The target is an ABM domain-containing protein from Actinomycetes.

Target sequence: MFSLIVIFKVKKGKKSAFLHAISPIVELTKSEPGNLQYQLNIDESNEENFFLFECYKDRAAYEAHTKKTYVSSFRADLDLLLLEPPIVMRGSVIDK

Starting minibinder sequence: QLSADQAMYKAMKLAYQLRDESTPEEQKSTAADLVEVLEEMANDPEAAKFFRKMIRHFERKFKDAIEDFPEIRELVERLARRRR

Co-folded model of the target and the binder:
Amino acid sequence: MFSLIVIFKVKKGKKSAFLHAISPIVELTKSEPGNLQYQLNIDESNEENFFLFECYKDRAAYEAHTKKTYVSSFRADLDLLLLEPPIVMRGSVIDK
Amino acid sequence: QLSADQAMYKAMKLAYQLRDESTPEEQKSTAADLVEVLEEMANDPEAAKFFRKMIRHFERKFKDAIEDFPEIRELVERLARRRR
């Protein structure tokens, strides 16, 4: 399994536009055969921040996801909505 | 020209926007944009095929939001149908 945590710091006043851009990605990504989980969460301490938990069968499935043109369209939308680039931790499962 | 999956992304983004907008002016503008994308998808066999894969997700999320827009409902029904 290959997992990610992604943090989005959304510009003030852009929360609705962010949710409109990411909500289709949640549905489209869940339709990918290699995606195991795609969970969007709000930071309850700062409701302009959001985080994703993503899980894929393996790194190849994650890489296939990154090559979807709807992902590149979404990333272009994000450039106008975030205070800074997304913060990403990604890696393989180390538990045997 | 949008690929099939870019068109699907744009259609879903507009549908989420339409669902959440509260003024008639915003809804009318968003609905017109959604009609344009859905018409383009209806004329592209690959985009129509992709829409049919996503039809249950689309209906689950947006059926109520598009209820008052008969041109959108007609396009969604046309995209959902296979012929011959």
């Amino acid at each position: 399994m290959f997992s990610l945590i992604v943090i989005f710091k959304v510009k003030k006043g852009k929360k609705s536009a962010f949710l409109h851009a990411i909500s289709p990605i949640v549905e489209l990504t869940k339709s990918e055969p290699g995606n195991l989980q795609y969970q969007l969460n709000i930071d309850e301490s700062n409701e302009e921040n959001f985080f994703l938990f993503e899980c894929y069968k393996d790194r190849a499935a994650y890489e296939a996801h990154t090559k979807k043109t709807y992902v590149s369209s979404f990333r272009a939308d994000l450039d106008l909505l975030l205070l800074e680039p997304p913060i990403v931790m990604r890696g393989s499962v180390i538990d045997k | 020209q949008l690929s099939a999956d870019q068109a699907m992304y744009k259609a879903m983004k507009l549908a989420y926007q339409l669902r959440d907008e509260s003024t008639p002016e915003e809804q009318k503008s968003t609905a017109a944009d959604l009609v344009e994308v859905l018409e383009e998808m209806a004329n592209d066999p690959e985009a129509a095929k992709f829409f049919r894969k996503m039809i249950r997700h689309f209906e689950r999320k947006f059926k109520d939001a598009i209820e008052d827009f008969p041109e959108i409902r007609e396009l969604v029904e046309r995209l959902a149908r296979r012929r011959r």

All structures and outcomes here are computed by a structure prediction model rather than measured, so real binding may differ.

## Variant 1: Q6E and Y9P

What do Q6E and Y9P, both in the binder's first helix, do to the starting design?

Prediction: Expected affinity is far lower. Binder Gln6 originally touches target Thr69 and hydrogen-bonds to Ser73. Binder Tyr9 nestles among target Pro24, Ile25, Leu28, Tyr70, Ser73 and Phe74, hydrogen-bonding to Asp77 and the Ala21 backbone. The variant cannot be placed reliably, plausibly because proline removes that ring and strains the helix. The starting design remains the current lead.

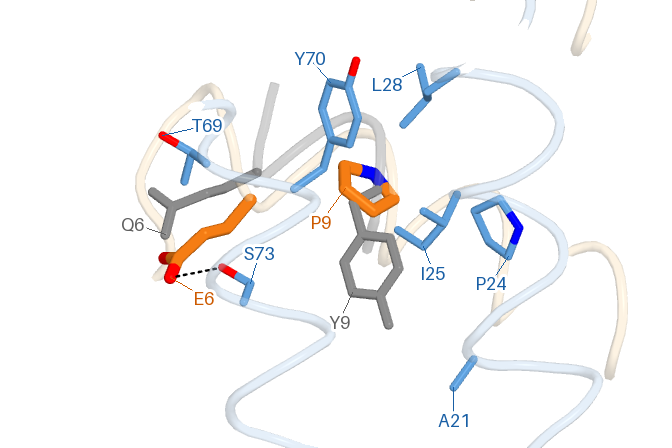
Y9P and Q6E, with old side chains in gray, new ones in orange, and target residues including Pro24, Thr69 and Tyr70 in blue. Throughout, dashed lines are the polar contacts of just the one model drawn; some don't hold up in repeat predictions, and the text doesn't count them.

## Variant 2: Y9M and M54G

What if Y9M is paired with M54G in helix 3?

Prediction: The pair is expected to hurt badly. Binder Met54 lies against target Glu27 and Leu28, and glycine has no side chain to offer them. Methionine at position 9 suits a helix but lacks tyrosine's ring and hydroxyl. Either loss could explain why no dependable complex emerges.

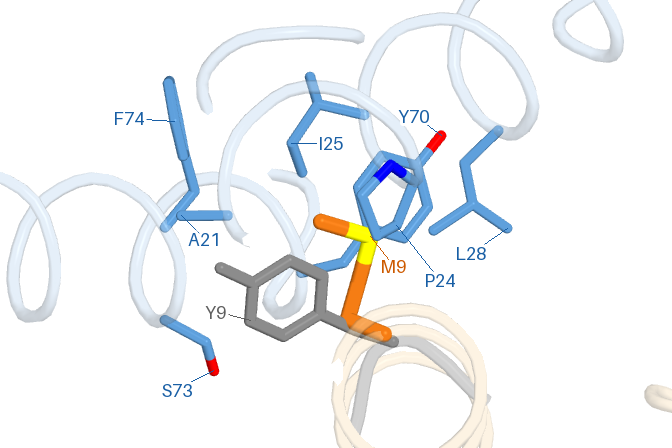
Y9M laid onto the earlier design's pose, among target Pro24, Ile25, Tyr70 and Phe74.

## Variant 3: D5W and D20H

How do D5W and D20H, at opposite ends of helix 1, fare?

Prediction: Predicted affinity is much lower, with no clear binding arrangement. Binder Asp5 hydrogen-bonds to target Thr69 and touches Tyr70, while binder Asp20 hydrogen-bonds to target His20. Small carboxylates may secure the helix ends in a way these rings cannot.

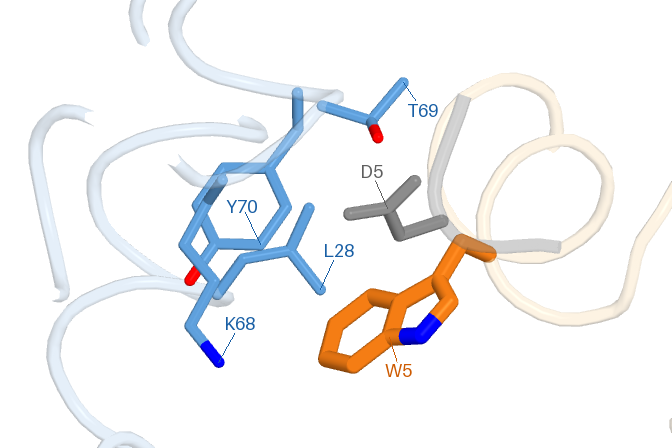
D5W beside target Lys68, Thr69 and Tyr70.

## Variant 4: Y9N and Q17F

What follows from Y9N and Q17F in helix 1?

Prediction: A large drop in predicted affinity follows, and the binder's placement becomes uncertain. Asparagine can form hydrogen bonds but is probably too short to fill the space binder Tyr9 occupies. Binder Gln17 rests against target His20, and the effect of phenylalanine there cannot be separated out.

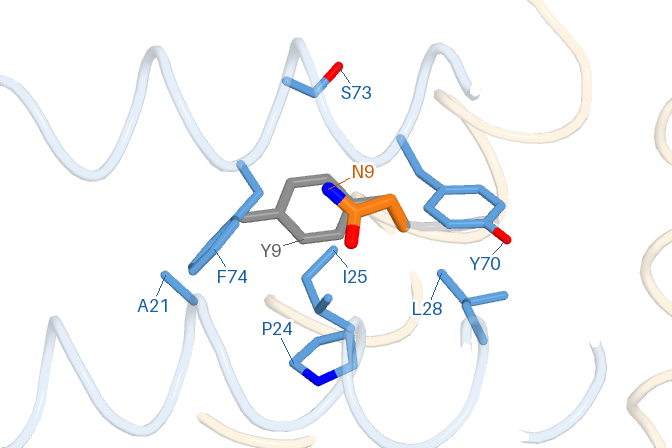
Y9N superimposed on the earlier design's pose, near target Ala21, Pro24 and Phe74.

## Variant 5: Q6E and T30L

What happens when Q6E comes with T30L in helix 2?

Prediction: Predicted affinity is higher, and this variant becomes the current lead. Binder Glu6 still touches target Thr69 but gives up glutamine's hydrogen bond to Ser73, and binder Lys13 loses contact with target Ala21. Neither threonine nor leucine at binder position 30 steadily meets the target. The contacts do not explain the gain, and neither replacement can claim it alone.

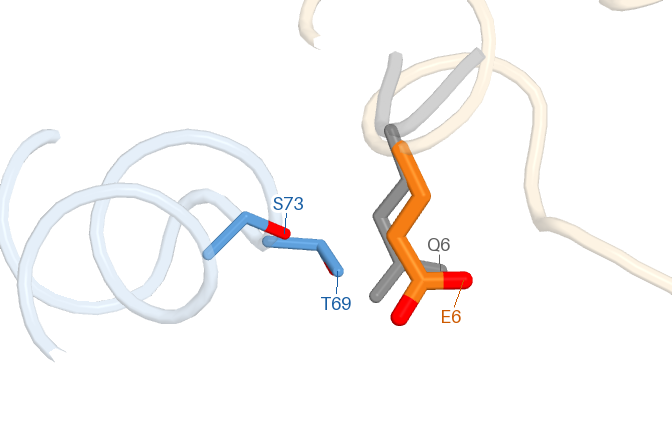
Q6E beside target Thr69 and Ser73.

## Variant 6: D5P and M12Q

How does the current lead respond to D5P and M12Q in helix 1?

Prediction: Its expected affinity is far lower, and no trustworthy complex is modelled. Proline cannot reproduce the hydrogen bond from binder Asp5 to the backbone of target Thr69. Binder Met12 covers target Pro24, Glu27 and Leu28, a largely nonpolar patch that may suit glutamine's amide poorly.

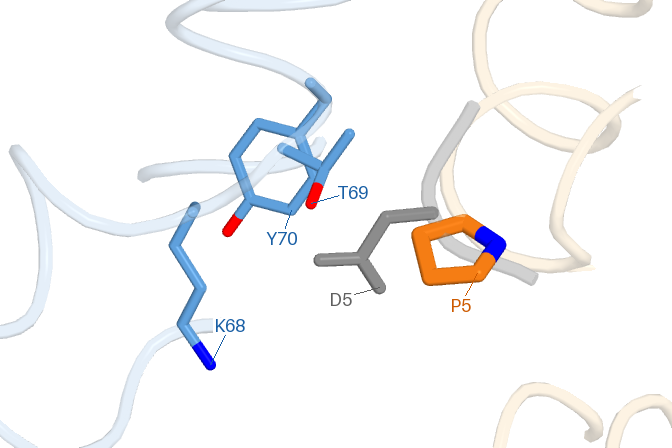
D5P laid onto the earlier design's pose, near target Lys68, Thr69 and Tyr70.

## Variant 7: D5E and D20I

What about replacing two helix 1 aspartates through D5E and D20I?

Prediction: These replacements are expected to hurt greatly, leaving the binder without a reliable placement. Glutamate keeps the charge of binder Asp5 but lengthens its reach beside target Thr69. Isoleucine's side chain cannot hydrogen-bond to target His20 as binder Asp20 does. Both changes could contribute.

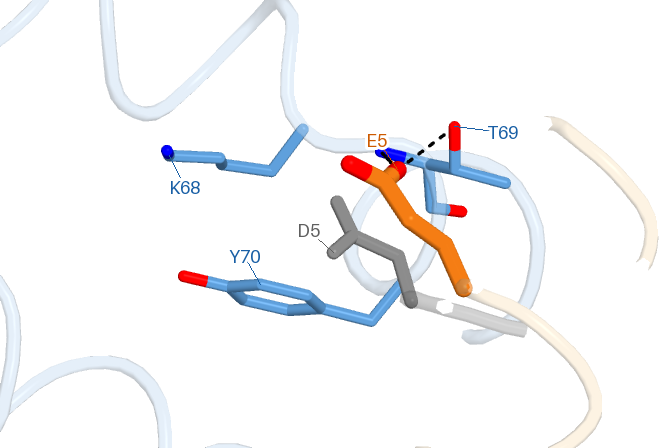
D5E with target Lys68, Thr69 and Tyr70.

## Variant 8: D5E and E6D

And if D5E is combined with the neighboring E6D?

Prediction: Modelled affinity is lower. Binder Glu5 forms a salt bridge with target Lys68 and still touches Tyr70, but leaves Thr69. Binder Asp6 gains hydrogen bonds to target Thr69 and Ser73, and binder Ser3 also bonds to that threonine. Meanwhile, binder Phe50 parts from target Tyr70. The new polar contacts apparently do not repay what is lost, perhaps because exposed bonds compete with water.

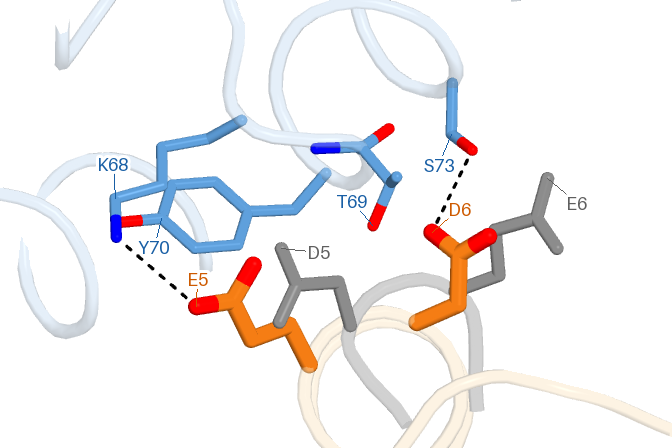
D5E and E6D beside target Lys68, Thr69, Tyr70 and Ser73.

## Variant 9: M54D

What does M54D in helix 3 do by itself?

Prediction: It sharply lowers predicted affinity. Binder Met54 presses against target Glu27 and Leu28, whereas aspartate only grazes Leu28 and Ser31. Binder Phe50 also loses target Leu28 and Tyr70, although binder Lys61 gains contact with target Glu27. A short, charged side chain seems ill suited beside a leucine and another acid.

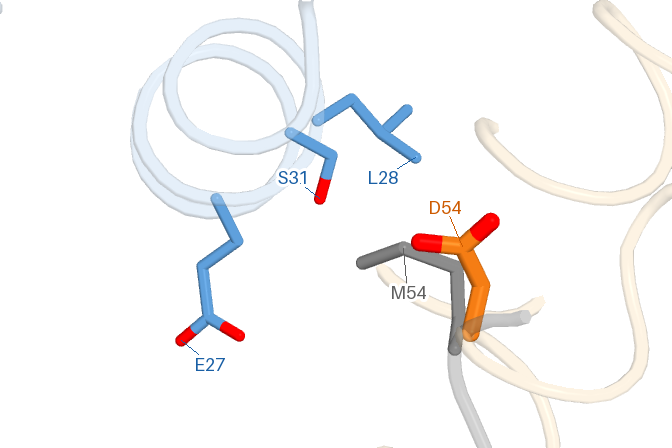
M54D facing target Glu27, Leu28 and Ser31.

## Variant 10: D5N and E6N

What is the effect of neutralizing the start of helix 1 with D5N and E6N?

Prediction: Expected affinity falls steeply, and the model finds no convincing arrangement. In the current lead, both binder acids touch target Thr69, and Asp5 hydrogen-bonds to its backbone. Asparagine is close to aspartate in size, so charge or bonding pattern may matter at position 5, though position 6 changes too.

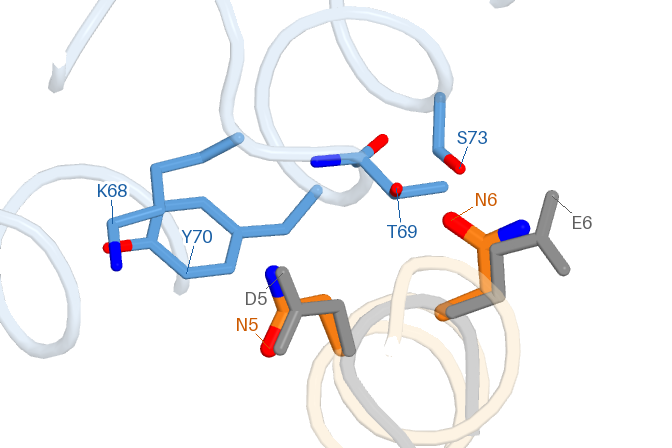
D5N and E6N superimposed on the earlier design's pose, near target Lys68, Thr69, Tyr70 and Ser73.

## Variant 11: Q17M

How does Q17M, late in helix 1, perform?

Prediction: It is expected to help, and it joins the current lead. Binder Met17 lies against target His20 just as glutamine does, and binder Tyr9 adds packing against target Asp77. Methionine's flexible, sulfur-containing side chain may fit the histidine ring more closely.

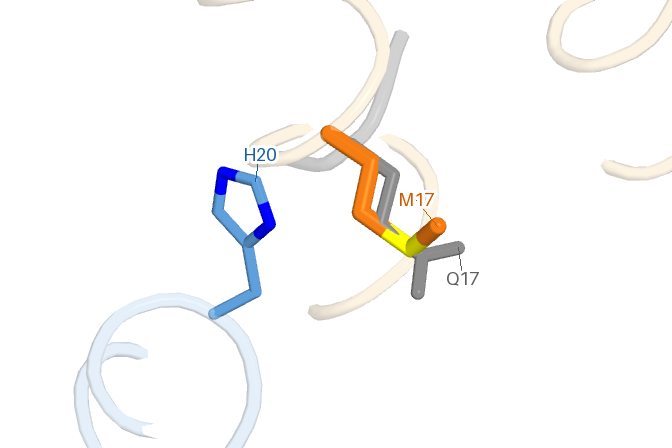
Q17M next to target His20.

## Variant 12: Y9Q and M12L

What comes of Y9Q with M12L, about a helical turn apart?

Prediction: Predicted affinity is far lower, and the binding position is unresolved. Leucine preserves the nonpolar character of binder Met12, but glutamine lacks the broad ring that binder Tyr9 sets among target Pro24, Ile25, Tyr70 and Phe74. Given the earlier results, losing Tyr9 is the likelier cause, although it is not changed alone.

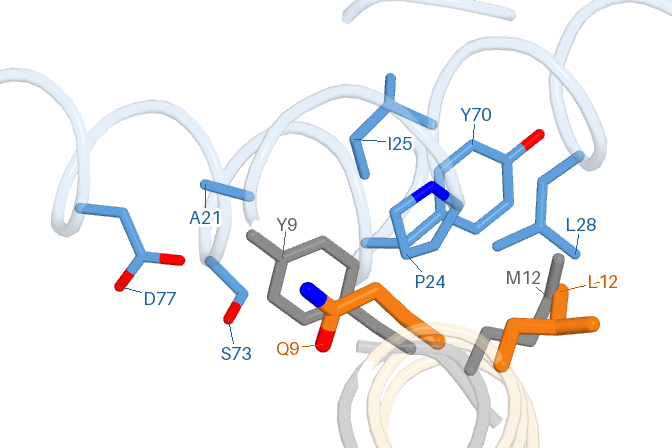
Y9Q and M12L among target Pro24, Leu28, Tyr70 and Asp77.

## Variant 13: M17L

Does M17L, exchanging one nonpolar helix 1 residue for another, help or hurt?

Prediction: It is expected to hurt a great deal. Binder Leu17 still touches target His20, while binder His57 loses its packing against target Glu27. These small changes do not account for so large a drop. Leucine's branching may matter, since nonpolar character alone appears insufficient here.

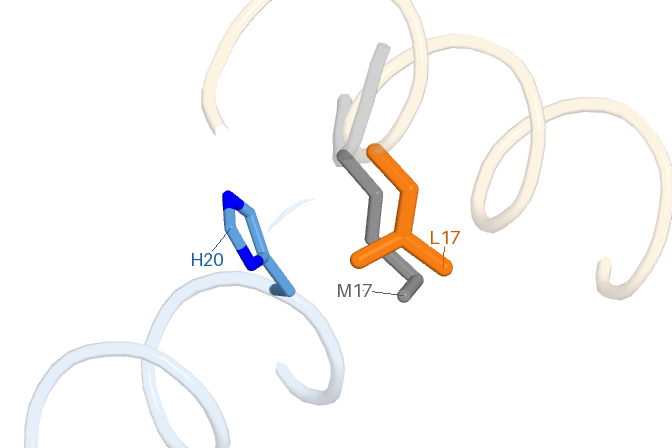
M17L next to target His20.

## Variant 14: M12L and H57M

What if M12L is paired with H57M in helix 3?

Prediction: Expected affinity is higher, and both replacements enter the current lead. Binder Leu12 keeps methionine's contacts with target Pro24 and Leu28 but not Glu27. Binder Met57 lies against that glutamate without histidine's hydrogen bond, and binder Met54 gains contact with it. Improved nonpolar packing may outweigh the lost bond, though the credit belongs to the pair.

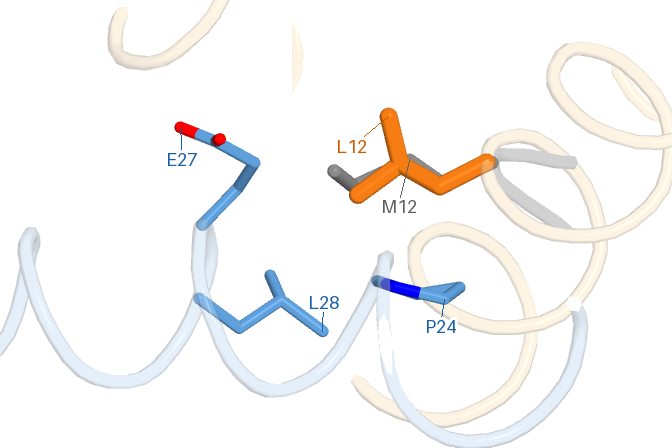
M12L facing target Pro24, Glu27 and Leu28.

## Variant 15: M17Q and M57Y

Where does M17Q, restoring the original helix 1 residue, lead when combined with M57Y?

Prediction: It leads to lower predicted affinity. Binder Gln17 and Tyr57 still touch target His20 and Glu27, respectively. However, binder Tyr9, Met54 and Lys61 lose packing against target Asp77, Ser31 and Glu27, in that order. Undoing Q17M probably contributes, and tyrosine's bulk may disturb its helix 3 neighbors.

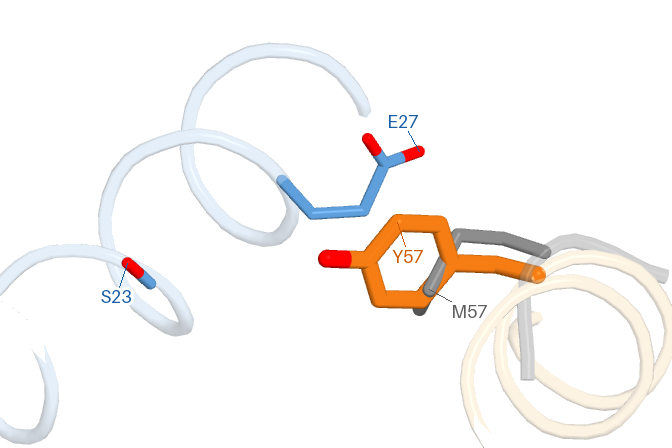
M57Y near target Ser23 and Glu27.

## Variant 16: E6Y and K13N

How do E6Y and K13N in helix 1 compare with the current lead?

Prediction: Together they are expected to hurt. Binder Tyr6 reaches target Ser73 as well as Thr69. Binder Asn13 trades lysine's salt bridge with target Asp77 for a hydrogen bond to the His20 backbone. Packing is also lost between binder Asp5 and target Thr69, and between binder Tyr9 and target Ser73 and Phe74. The missing charge pair and looser tyrosine fit are plausible causes.

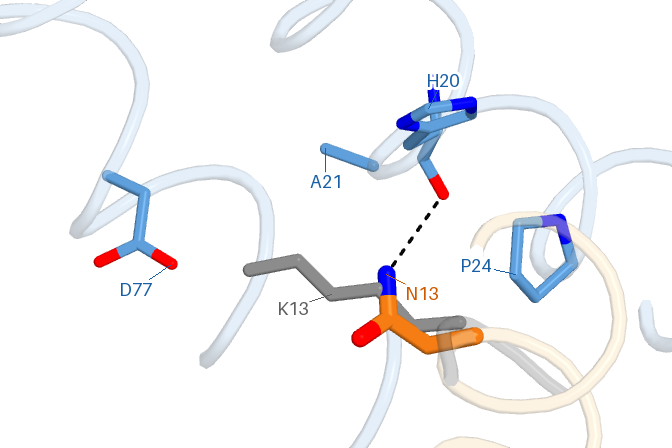
K13N with target His20, Ala21, Pro24 and Asp77.

## Variant 17: E6T and F50D

What results from E6T in helix 1 and F50D in helix 3?

Prediction: Computed affinity is much lower. Binder Thr6 hydrogen-bonds to target Ser73 instead of touching Thr69. Binder Phe50 covers target Leu28 and Tyr70, but aspartate makes no lasting contact, and binder Met54 loses target Glu27 and Ser31. Uncovering that nonpolar patch is a likely cost, though not an isolated one.

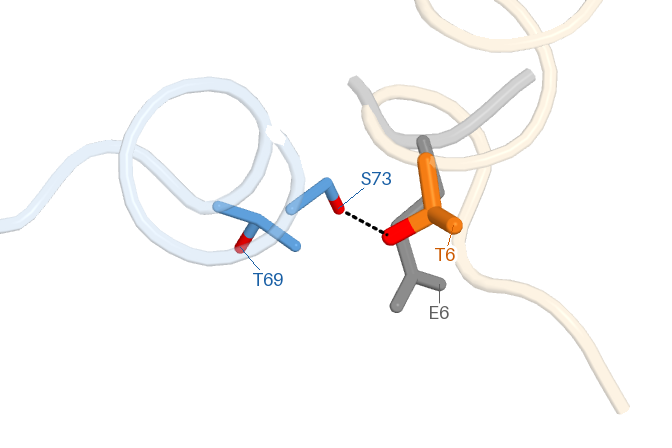
E6T beside target Thr69 and Ser73.

## Variant 18: Y16K

What does the single helix 1 replacement Y16K bring?

Prediction: It brings a large loss of predicted affinity. Binder Tyr16 lies over target Ser23 and Pro24, whereas lysine touches His20 and Ser23. Binder Asp5 and Phe50 also lose packing against target Thr69 and Tyr70, respectively. Aromatic rings often stack well on proline, so leaving target Pro24 may be costly.

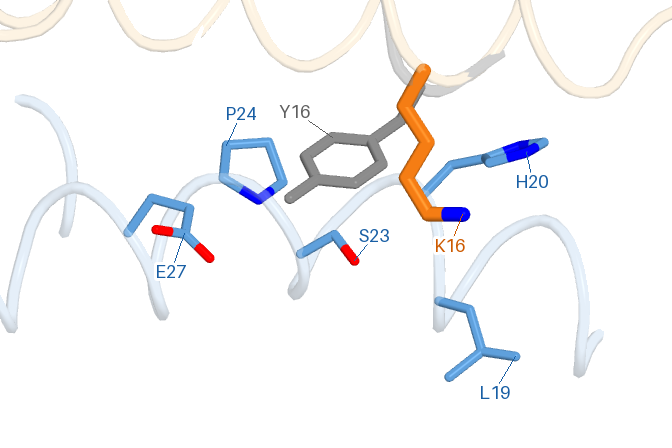
Y16K near target His20, Ser23 and Pro24.

## Variant 19: Y16A and D20M

How do Y16A and D20M, a turn apart in helix 1, work out?

Prediction: The pair is expected to hurt severely, and no reliable complex emerges. Alanine is probably too small to cover target Ser23 and Pro24 as binder Tyr16 does. Methionine lacks the carboxylate of binder Asp20, which hydrogen-bonds to target His20. The current lead stands.

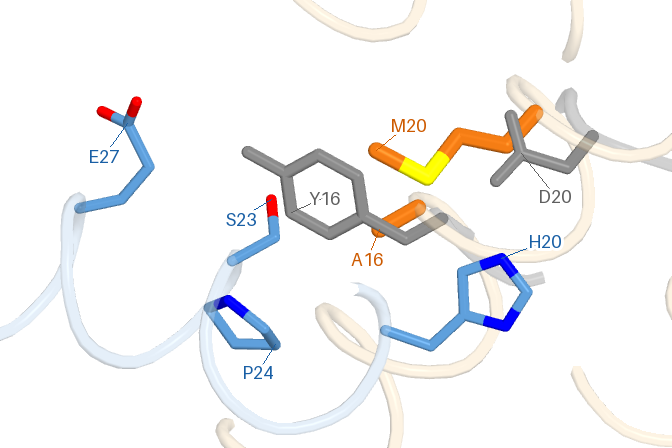
Y16A and D20M with target His20, Ser23, Pro24 and Glu27.

## What the predictions favor

The best design is variant 14, which carries Q6E, M12L, Q17M, T30L and H57M. Its predicted affinity is far higher than the starting design's, and its interface is modelled with confidence.

Final sequence: QLSADEAMYKALKLAYMLRDESTPEEQKSLAADLVEVLEEMANDPEAAKFFRKMIRMFERKFKDAIEDFPEIRELVERLARRRR

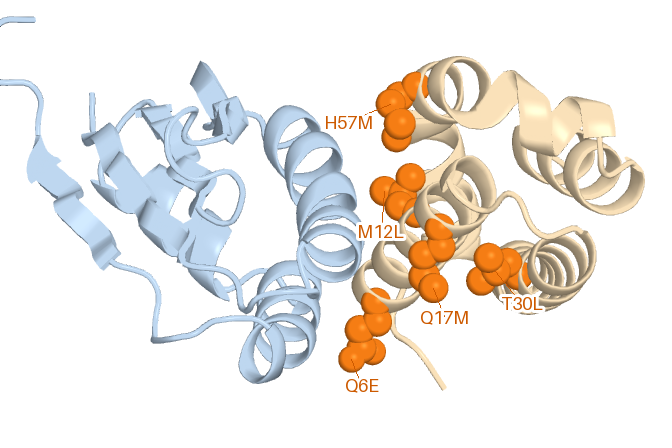
The whole final complex, with the target in pale blue, the binder in pale orange and side chains that differ from the start as orange spheres.

The predictions favor a binder whose first helix presents an aromatic and nonpolar center. Binder Tyr9 combines broad packing with hydrogen bonds to target Ala21 and Asp77, while binder Leu12 and Tyr16 cover target Pro24. At binder position 17, methionine is preferred to glutamine or leucine against target His20.

Around this center, they favor keeping binder Asp5 and Glu6 beside target Thr69, binder Lys13 paired with target Asp77, and binder Asp20 bonded to target His20, although this evidence comes from paired replacements. From helix 3, they favor large nonpolar side chains, with Phe50, Met54 and Met57 together covering target Glu27, Leu28, Ser31 and Tyr70. Binder Lys61 adds a salt bridge to target Glu27.

The clearest things to avoid, each predicted to hurt on its own, are lysine at binder position 16, leucine at 17 and aspartate at 54. Paired replacements also argue against aspartate at 50, proline in helix 1, and giving up Asp5, Tyr9 or Asp20. Extra polar contacts are not expected to help reliably when existing packing is lost along the way.